The target was a GFA family protein from Bacterioplanoides.

Target sequence: MTDSNPTPDTQISGGCRCGQCRFTVSRGPLFAGYCHCNACRQRSSAPCTGFMMMDEPSFELVGETDSYRETGGSGAPIEHKRCSKCGSTIYTKLYVLKNILAVPEVLLDDKNLFQPQQHVWVSAKQDWFEINDGLMQQPGPPKLSEELMARLPR

Starting minibinder sequence: DEAAIEILEQLMENPGLSAADVVEKVNELYDNFEDHEEMMEFMREVVREYAEYIRRYRERHHGGGDEEEEEEMEEILYVLEYMLAMMDAAA

The predicted pose of the binder on its target:
């Protein structure tokens, strides 16, 4: 078992609080991190949000969702899907970015599959919240790497 | 602001840049900006201008341009769009 480096054949699964919405995706997370921005805090009612970027083409969802759309800072649409029964956010689609969904880590059945790489938007972190995990801290968006760029679907 | 202008000039005047080169330059620019909304505005401008550059390249060659060059230009555009999306993906 490759505990910290999911293989292309590793299936990820998860779901909402009430069980109505369930998902699977056939590839492990493409990127994982913690976001400290105000929008993430407001949407999640938490001091930061653990998130993963997932392969959209292999992402399958069952269960009813409601959509909330907004315009991102890029000018492109952002769409949030939430369980229609319990309100858990299932994924966010950033329309500027092809073939990728952002999924909250709290939905994972196997919590060990969340291997965060960075804290992002730390410039908006609440003063009382301390980061002590040694991960890279970015004041704004995550930095790209060649490894990440090679993994991303086109 | 001066770093931003330099990146745009390099993209428009140097067709030999690789996508990896662009990633490095944008990451350097990001490290130098303290106002992330300014960086968003810059990235939108870079993406828009580079997409227009690709369109003009294709018009000049009537769709018969160098395929390898066009593929690299499209990869560079993907890198720029990805970096812009990372700012949106802070959800």
């Amino acid at each position: 078992m490759t505990d910290s480096n999911p293989t292309p054949d590793t299936q990820i699964s998860g779901g909402c609080r009430c069980g109505q919405c369930r998902f699977t995706v056939s590839r492990g997370p493409l990127f994982a991190g913690y976001c400290h921005c105000n929008a993430c805090r407001q949407r999640s009612s938490a001091p930061c949000t653990g998130f993963m970027m997932m392969d959209e083409p292999s992402f399958e969802l069952v269960g009813e969702t409601d959509s909330y759309r907004e315009t991102g800072g890029s000018g492109a649409p952002i769409e949030h899907k939430r369980c229609s029964k319990c309100g858990s956010t299932i994924y966010t689609k950033l329309y500027v970015l092809k073939n990728i969904l952002a999924v909250p880590e709290v939905l994972l059945d196997d919590k060990n599959l969340f291997q965060p790489q960075q804290h992002v938007w730390v410039s908006a972190k609440q003063d009382w919240f301390e980061i002590n995990d040694g991960l890279m801290q970015q004041p704004g968006p995550p930095k790209l790497s060649e490894e990440l760029m090679a993994r991303l679907p086109r | 602001d001066e770093a931003a202008i330099e990146i745009l000039e390099q993209l428009m005047e140097n067709p030999g840049l690789s996508a990896a080169d662009v990633v490095e330059k944008v990451n350097e620019l990001y490290d130098n900006f303290e106002d992330h909304e300014e960086m968003m505005e810059f990235m939108r401008e870079v993406v828009r201008e580079y997409a227009e550059y690709i369109r003009r390249y294709r018009e000049r060659h009537h769709g018969g341009g160098d395929e390898e060059e066009e593929e690299e230009m499209e990869e560079i555009l993907y890198v720029l769009e990805y970096m812009l999306a990372m700012m949106d993906a802070a959800a």

All structures and binding outcomes here were predicted by computation, and experiments might show something different.

Step 1 made Met40Phe in the binder's third helix, where methionine had rested against target Gly73 and Ser74. Of the starting design and the variant, the better predicted binder was the variant, which became the baseline. Phe40 lay against a different patch, target Trp121 and Pro139 to Pro141, while binder His36 left Trp121 and binder Arg44 lost its hydrogen bond to target Gly73. The aromatic ring probably suited the flat faces of tryptophan and proline.

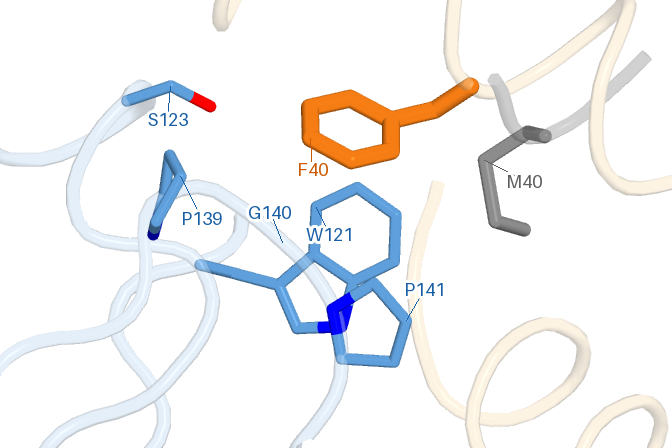
Met40Phe near target Trp121 and Pro139 to Pro141, with the old binder laid onto the new pose, the old side chain gray, the new one orange and target residues blue. The close-ups each come from a single predicted structure, whose polar contacts are dashed; a bond that most other predictions lack is treated as absent in the text.

Step 2 combined Ser18Thr + Tyr30Phe + Met39His + Glu59Arg. Only Tyr30, in helix 2, had steadily touched the target, covering its Pro139 to Pro141 and Lys143 and hydrogen-bonding to the backbone there. The takeaway was that predicted binding improved, and all four mutations were kept. Phe30 retained only target Pro141, while binder Ala20 and Val23 reached target Glu146 and Ser145, respectively. The tyrosine's hydrogen bonds seemed dispensable, but no single mutation could be credited.

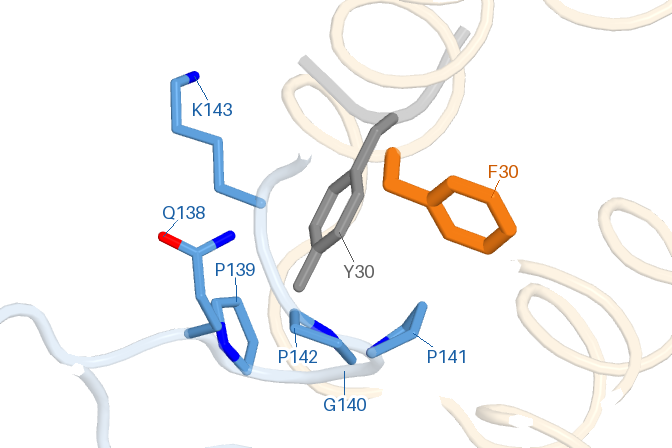
Tyr30Phe beside the target stretch from Gln138 to Lys143.

Step 3 tried Arg44Gln + Tyr78Glu + Met86Ser + Met87Phe. Arg44 had touched target Gly73. In helix 4, Tyr78 had met target Leu97, Leu152 and Arg154, Met86 target Met53 and Pro142, and Met87 target Trp121 and Pro141. For the modelled complex, this was an affinity-reducing change, and it was dropped. Gln44 and Phe87 kept the old partners, Glu78 formed a salt bridge with target Arg154, and Ser86 hydrogen-bonded to target Trp121. These polar links may not have repaid the hydrophobic contact lost at binder positions 78 and 86.

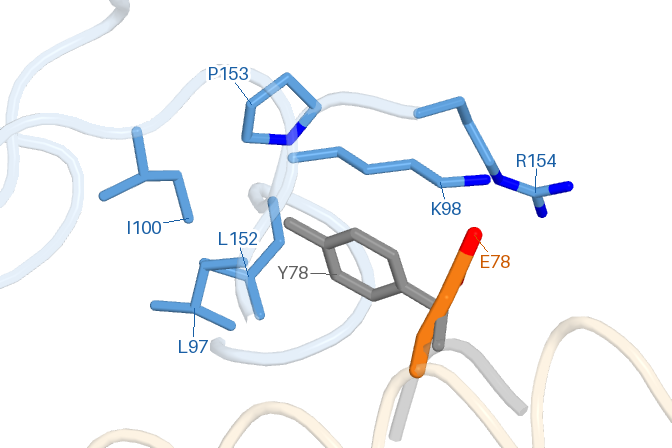
Tyr78Glu among target Leu97, Leu152, Pro153 and Arg154.

Step 4 paired Glu34Leu + Asp88Asn. Glu34, in a loop, had only grazed target Pro139. Asp88, in helix 4, had nestled against target Gly72, Ser74 and Ile78, hydrogen-bonding to the Gly73 and Ser74 backbone and the Ser74 side chain. With these mutations built in, the target was predicted to find the binder a far looser partner, so the baseline stood. The variant could not be placed reliably. A carboxylate can accept hydrogen bonds on both oxygens, so an amide may have fitted this target loop poorly, though Leu34 could also have contributed.

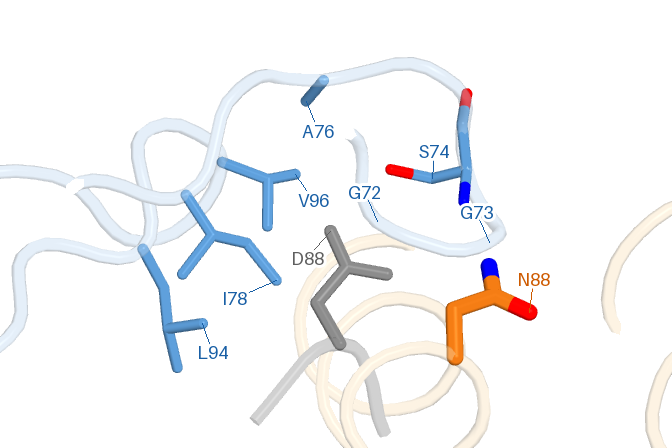
Asp88Asn with target Gly72, Gly73, Ser74 and Ile78.

Step 5 introduced Glu71Trp + Asp88Tyr, both in helix 4. Glu71 had no lasting target contact, while Asp88 held the target's Gly72 to Ser74 loop. The prediction flagged a possible large loss of affinity, and the pair was discarded. Again no dependable bound structure emerged. Tyrosine was plausibly too bulky and lacked the carboxylate's acceptors, although its effect was not isolated.

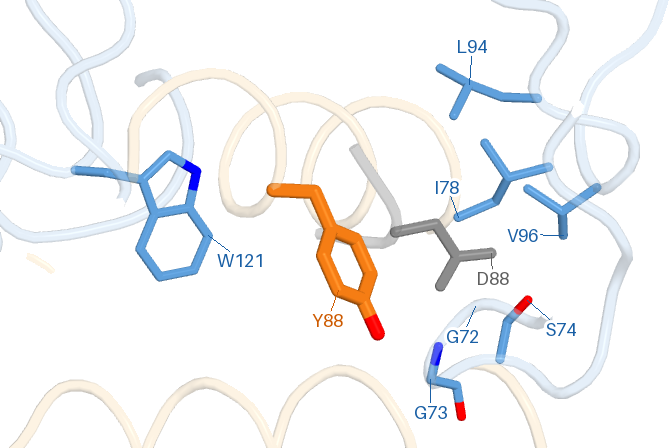
Asp88Tyr near target Gly72 to Ser74 and Ile78, with the variant laid onto the earlier design's pose.

Step 6 made Asp35Ser + Tyr78Phe. Loop residue Asp35 had touched target Ser123, and Tyr78 had lain against target Leu97, Leu152 and Arg154 with a hydrogen bond to the Pro153 backbone. Compared with the baseline, the pair was predicted to enhance affinity, and both were carried forward. Ser35 touched target Pro139, and Phe78 sat against target Met149, Leu152 and Arg154 without the hydrogen bond. A plain ring may have suited this largely nonpolar patch, but either mutation could have supplied the gain.

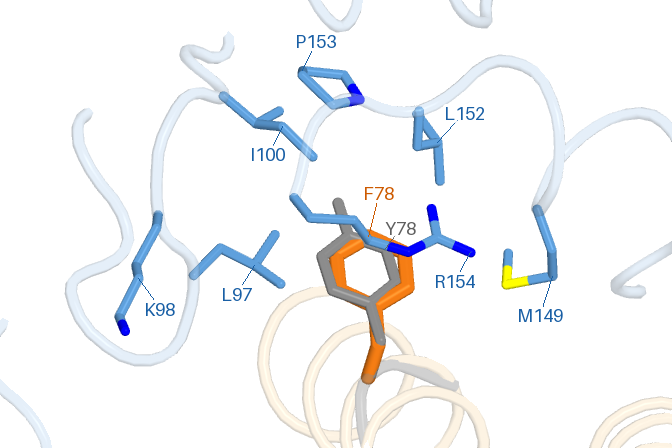
Tyr78Phe with target Leu97, Met149 and Leu152 to Arg154.

Step 7 combined Phe30Met + Asp31Glu + Arg44His + Ala90Gln. Phe30 had touched target Pro141, Asp31 had formed a salt bridge with target Lys143, Arg44 had met target Gly73, and Ala90, near the binder's end, had tucked against target Cys37 and Trp121. Between baseline and variant, the better predicted binder by far was the baseline, which stayed. Met30, His44 and Gln90 kept the same partners, while Glu31 lost the salt bridge. Crowding by Gln90 was possible, but the contacts did not explain so large a loss.

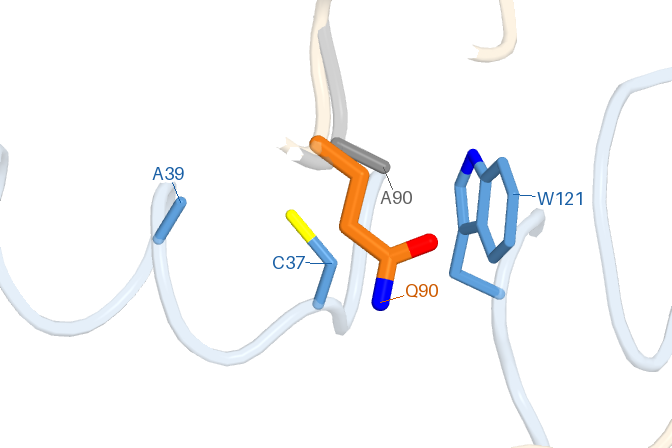
Ala90Gln beside target Cys37, Ala39 and Trp121.

Step 8 tried Phe30Tyr + Phe40Ile + Phe78Met + Met87Lys. Binder Phe30, Phe40 and Met87 had all gathered around target Pro141, the latter two also reaching Trp121, while Phe78 had covered target Met149, Leu152 and Arg154. This was computed to be a strongly affinity-reducing change and was not kept. No trustworthy arrangement of the complex was found. Removing two rings and putting a charge into a hydrophobic cluster were both plausible causes.

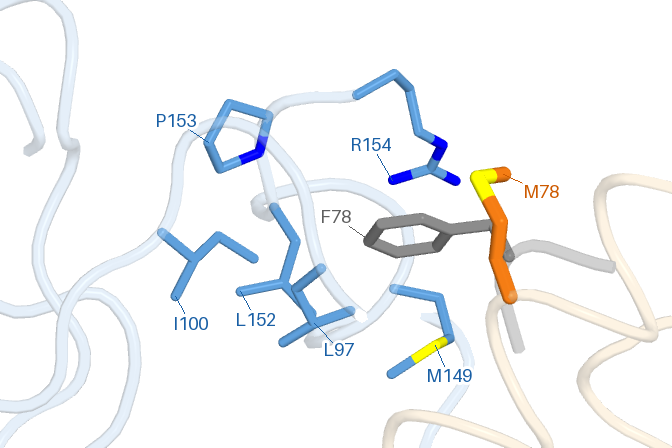
Phe78Met near target Met149, Leu152 and Arg154, with the variant laid onto the earlier design's pose.

Step 9 made Arg44Trp alone, at a helix 3 position that had touched target Gly73. Given this mutation, the target was expected to find the binder a looser partner, so arginine stayed. Trp44 still reached only Gly73, and binder Val23 lost target Ser145. The small glycine and serine residues of that target loop probably offered little surface to bury an indole.

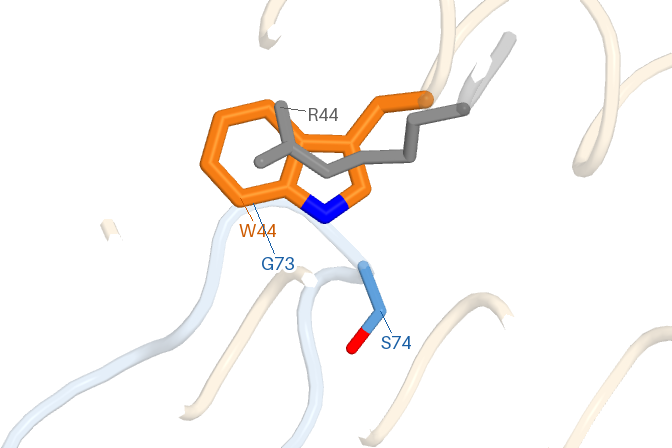
Arg44Trp next to target Gly73 and Ser74.

Step 10 introduced Ala20Arg + Phe33Pro + Glu75Asp + Tyr82Phe. Ala20 had touched target Glu146, Phe33 had no regular partner, Glu75 had paired with target Arg154, and Tyr82 had sat among target Leu97, Leu144, Leu148, Met149 and Leu152. The prediction flagged the set as possibly making no difference to affinity, and the baseline was retained. Arg20 gained a salt bridge to target Glu146, Asp75 kept the one to Arg154, and Phe82 reached target Phe31 and Met53. Binder Phe78 lost target Met149 and Arg154, so gains and losses may have cancelled.

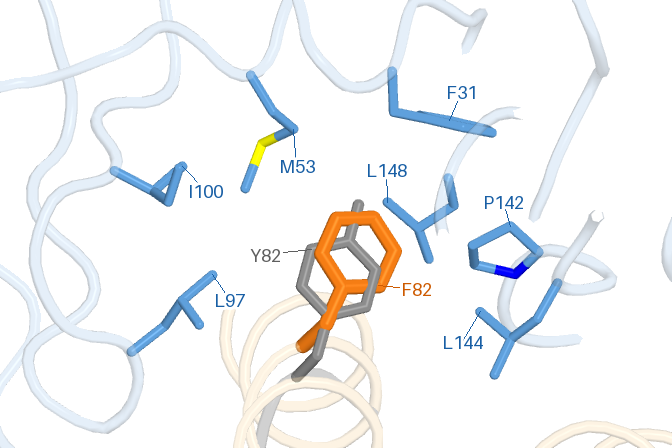
Tyr82Phe among target Phe31, Met53, Leu97, Leu144 and Leu148.

Step 11 paired Phe40Pro + Glu75Trp. Phe40 had covered target Trp121 and Pro139 to Pro141, and Glu75 had made its salt bridge to target Arg154. The upshot was that predicted binding deteriorated sharply, and neither was kept. Pro40 had no stable target contact, and Trp75 traded the salt bridge for contact with target Met149 and Arg154 and a hydrogen bond to the Pro153 backbone. Proline removed the ring and may have distorted helix 3, though the lost charge pair could also have mattered.

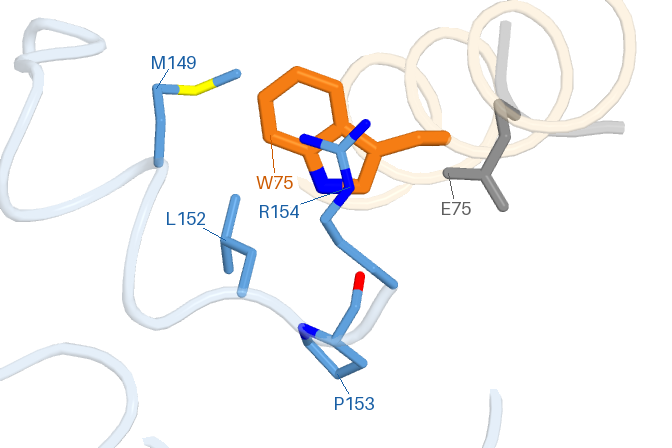
Glu75Trp with target Met149, Leu152, Pro153 and Arg154.

Step 12 made Asn27Thr + Ala89Gln. Asn27, in helix 2, had hydrogen-bonded to the backbone of target Leu144. Ala89, in helix 4, had touched target Leu94 and bonded through its own backbone to target Arg43. Relative to the baseline, the pair was predicted to reduce affinity and was set aside. Thr27 touched target Lys143 but lost the hydrogen bond, while Gln89 kept its contacts and added target Phe51. A longer polar side chain in that hydrophobic recess may have been costly.

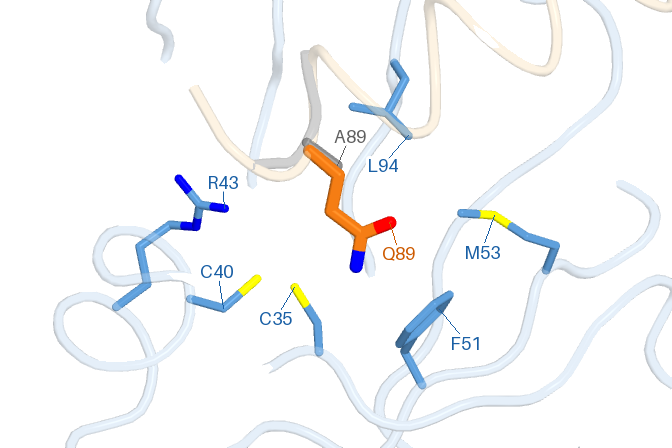
Ala89Gln among target Arg43, Phe51, Met53 and Leu94.

Step 13 tested Leu84Phe in helix 4, where leucine had just brushed target Val96. Of baseline and variant, neither was the better predicted binder, so leucine remained. Phe84 lay against target Ser74 and Val96, and the binder shifted, its His36 and His39 replacing Phe40 at target Trp121. The larger side chain apparently rearranged contacts without net benefit.

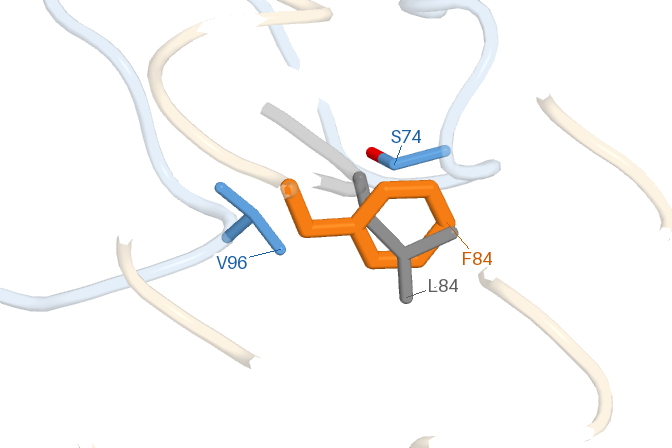
Leu84Phe beside target Ser74 and Val96.

Step 14 combined Ala20Tyr + Phe30Trp + Phe78His + Asp88Asn. On the target, the old residues had met Glu146, Pro141, the patch around Leu152 and the Gly72 to Ser74 loop, respectively. In the modelled complex this change reduced affinity greatly, and it was rejected. The binder moved, with Tyr20 on target Met149 and Trp30 spreading onto target Trp121 and Ser123. His78 lost target Met149 and Leu152, and Asn88 kept a hydrogen bond to target Gly73 but none to Ser74. That weakened network fitted the earlier results at binder position 88, although other mutations again came with it.

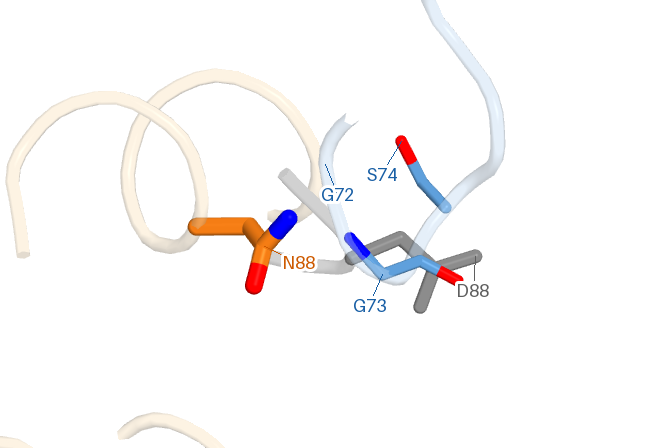
Asp88Asn at target Gly72, Gly73 and Ser74, with the old binder laid onto the new pose.

Step 15 tried Asn27Ala + Asp31Glu + Ser35Tyr + Glu81Asp. Asn27 had hydrogen-bonded to target Leu144, Asp31 had paired with target Lys143, and Ser35 and Glu81 had touched target Pro139 and Val96, respectively. The takeaway was that computed binding held steady, and the baseline was unchanged. The Leu144 bond and Lys143 salt bridge disappeared, while Tyr35 reached target Cys37, Asn38, Trp121, Ser123 and Ala124 and hydrogen-bonded to the Asn38 backbone. Either the tyrosine compensated, or the lost polar links were worth little.

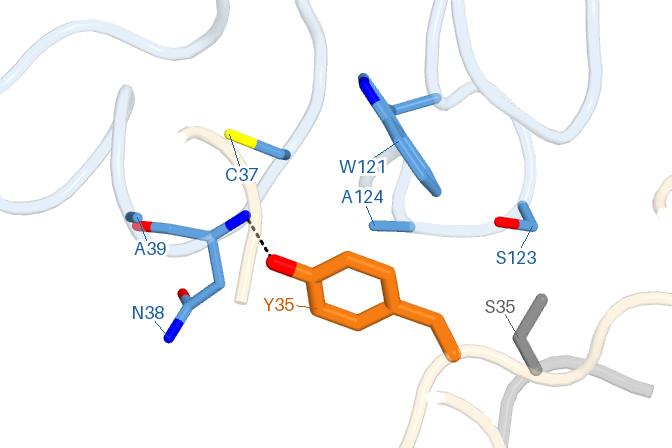
Ser35Tyr near target Cys37, Asn38, Trp121 and Ser123, with the old binder laid onto the new pose.

Step 16 made Phe78Ser alone, replacing the ring that had covered target Met149, Leu152 and Arg154. With serine there, the target was predicted to find the binder a looser partner, so phenylalanine stayed. Ser78 only skimmed Leu152. This isolated mutation suggested that the patch rewarded hydrophobic bulk.

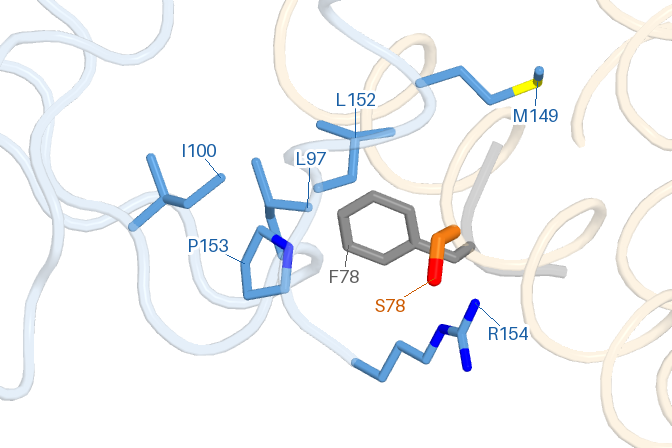
Phe78Ser with target Met149, Leu152 and Arg154.

Step 17 introduced Glu81Lys in helix 4, where glutamate had leaned on target Val96. The prediction flagged a possible affinity gain, and the variant became the baseline. Lys81 lay against target Leu97 and the binder shifted, bringing its Ala20 and Val23 onto target Met149 and taking its Phe40 off target Trp121. No salt bridge to the lysine appeared, so the benefit may have come from its aliphatic stem or the new seating; the contacts did not settle which.

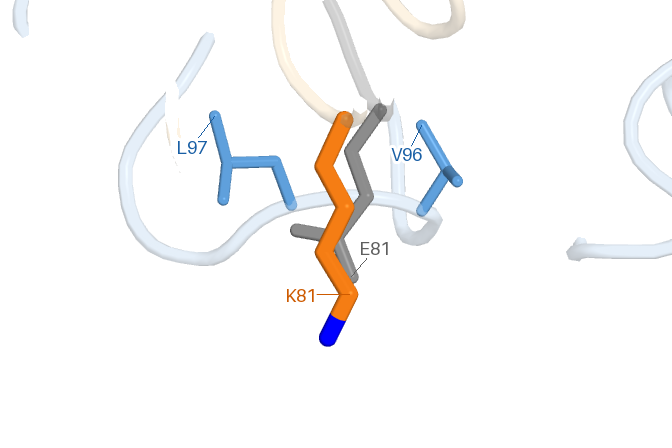
Glu81Lys beside target Val96 and Leu97.

Step 18 paired Glu75Asp + Tyr82Phe. Glu75 had formed a salt bridge with target Arg154, and Tyr82 had by then settled among target Leu30, Met53, Leu97, Ile100, Leu144 and Leu152. Compared with the baseline, the pair was predicted to preserve affinity, and it was not adopted. Asp75 kept the salt bridge and Phe82 kept the same neighbours, suggesting that the charge and the ring mattered more than side-chain length or the hydroxyl.

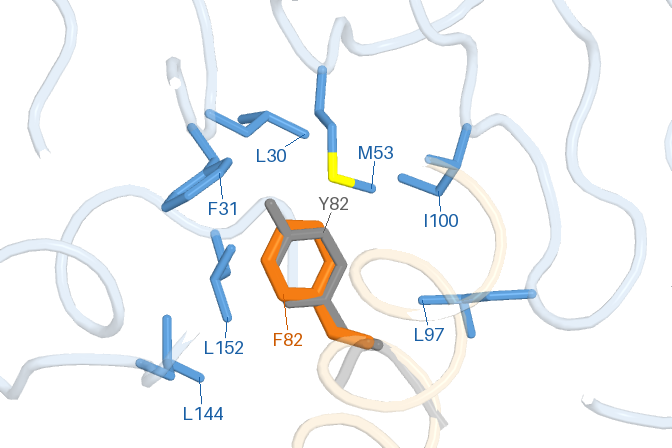
Tyr82Phe among target Leu30, Met53, Leu97, Ile100, Leu144 and Leu152.

The best design overall came from step 17 and was predicted to bind far better than the start. It carried Ser18Thr + Tyr30Phe + Asp35Ser + Met39His + Met40Phe + Glu59Arg + Tyr78Phe + Glu81Lys.

Final sequence: DEAAIEILEQLMENPGLTAADVVEKVNELFDNFESHEEHFEFMREVVREYAEYIRRYRRRHHGGGDEEEEEEMEEILFVLKYMLAMMDAAA

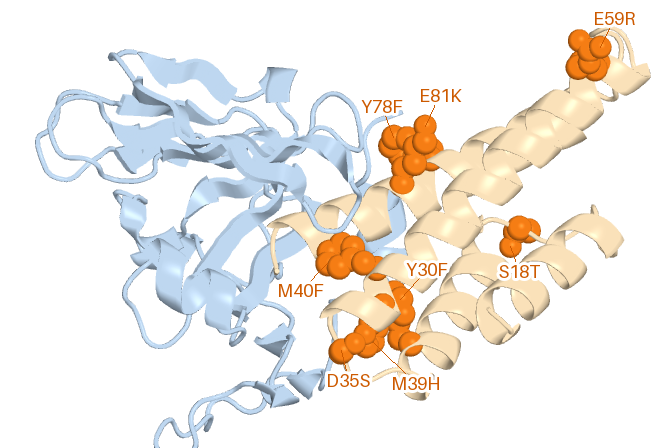
The whole final complex, with the target pale blue, the binder pale orange and side chains that differ from the start as orange spheres.

Taken together, the predictions favored a hydrophobic face on binder helix 4. It held phenylalanine at 78 against target Leu97, Leu152 and Arg154, tyrosine or phenylalanine at 82 among the target's leucines and Met53, and methionines at 86 and 87 near target Pro142 and Pro141. Around that face they favored Lys81 over glutamate, an acid of either length at 75 opposite target Arg154, and Asp88 at the target's Gly72 to Ser74 loop. Every variant lacking Asp88 was predicted to bind far worse, though none changed it alone.

On helices 2 and 3, the predictions favored phenylalanine at binder position 40 and, less certainly, at 30 against target Pro141. Phe40 ended beside target Gly73 and Ser74, with binder His36 and His39 covering target Trp121, so its value could not be tied to one contact. The clearest things to avoid were serine at binder position 78 and tryptophan at 44. Combined mutations also argued against proline at 40, polar or charged replacements at 86 and 87, and glutamine in place of the small alanines at 89 and 90. Added salt bridges or larger rings did not reliably improve predicted binding.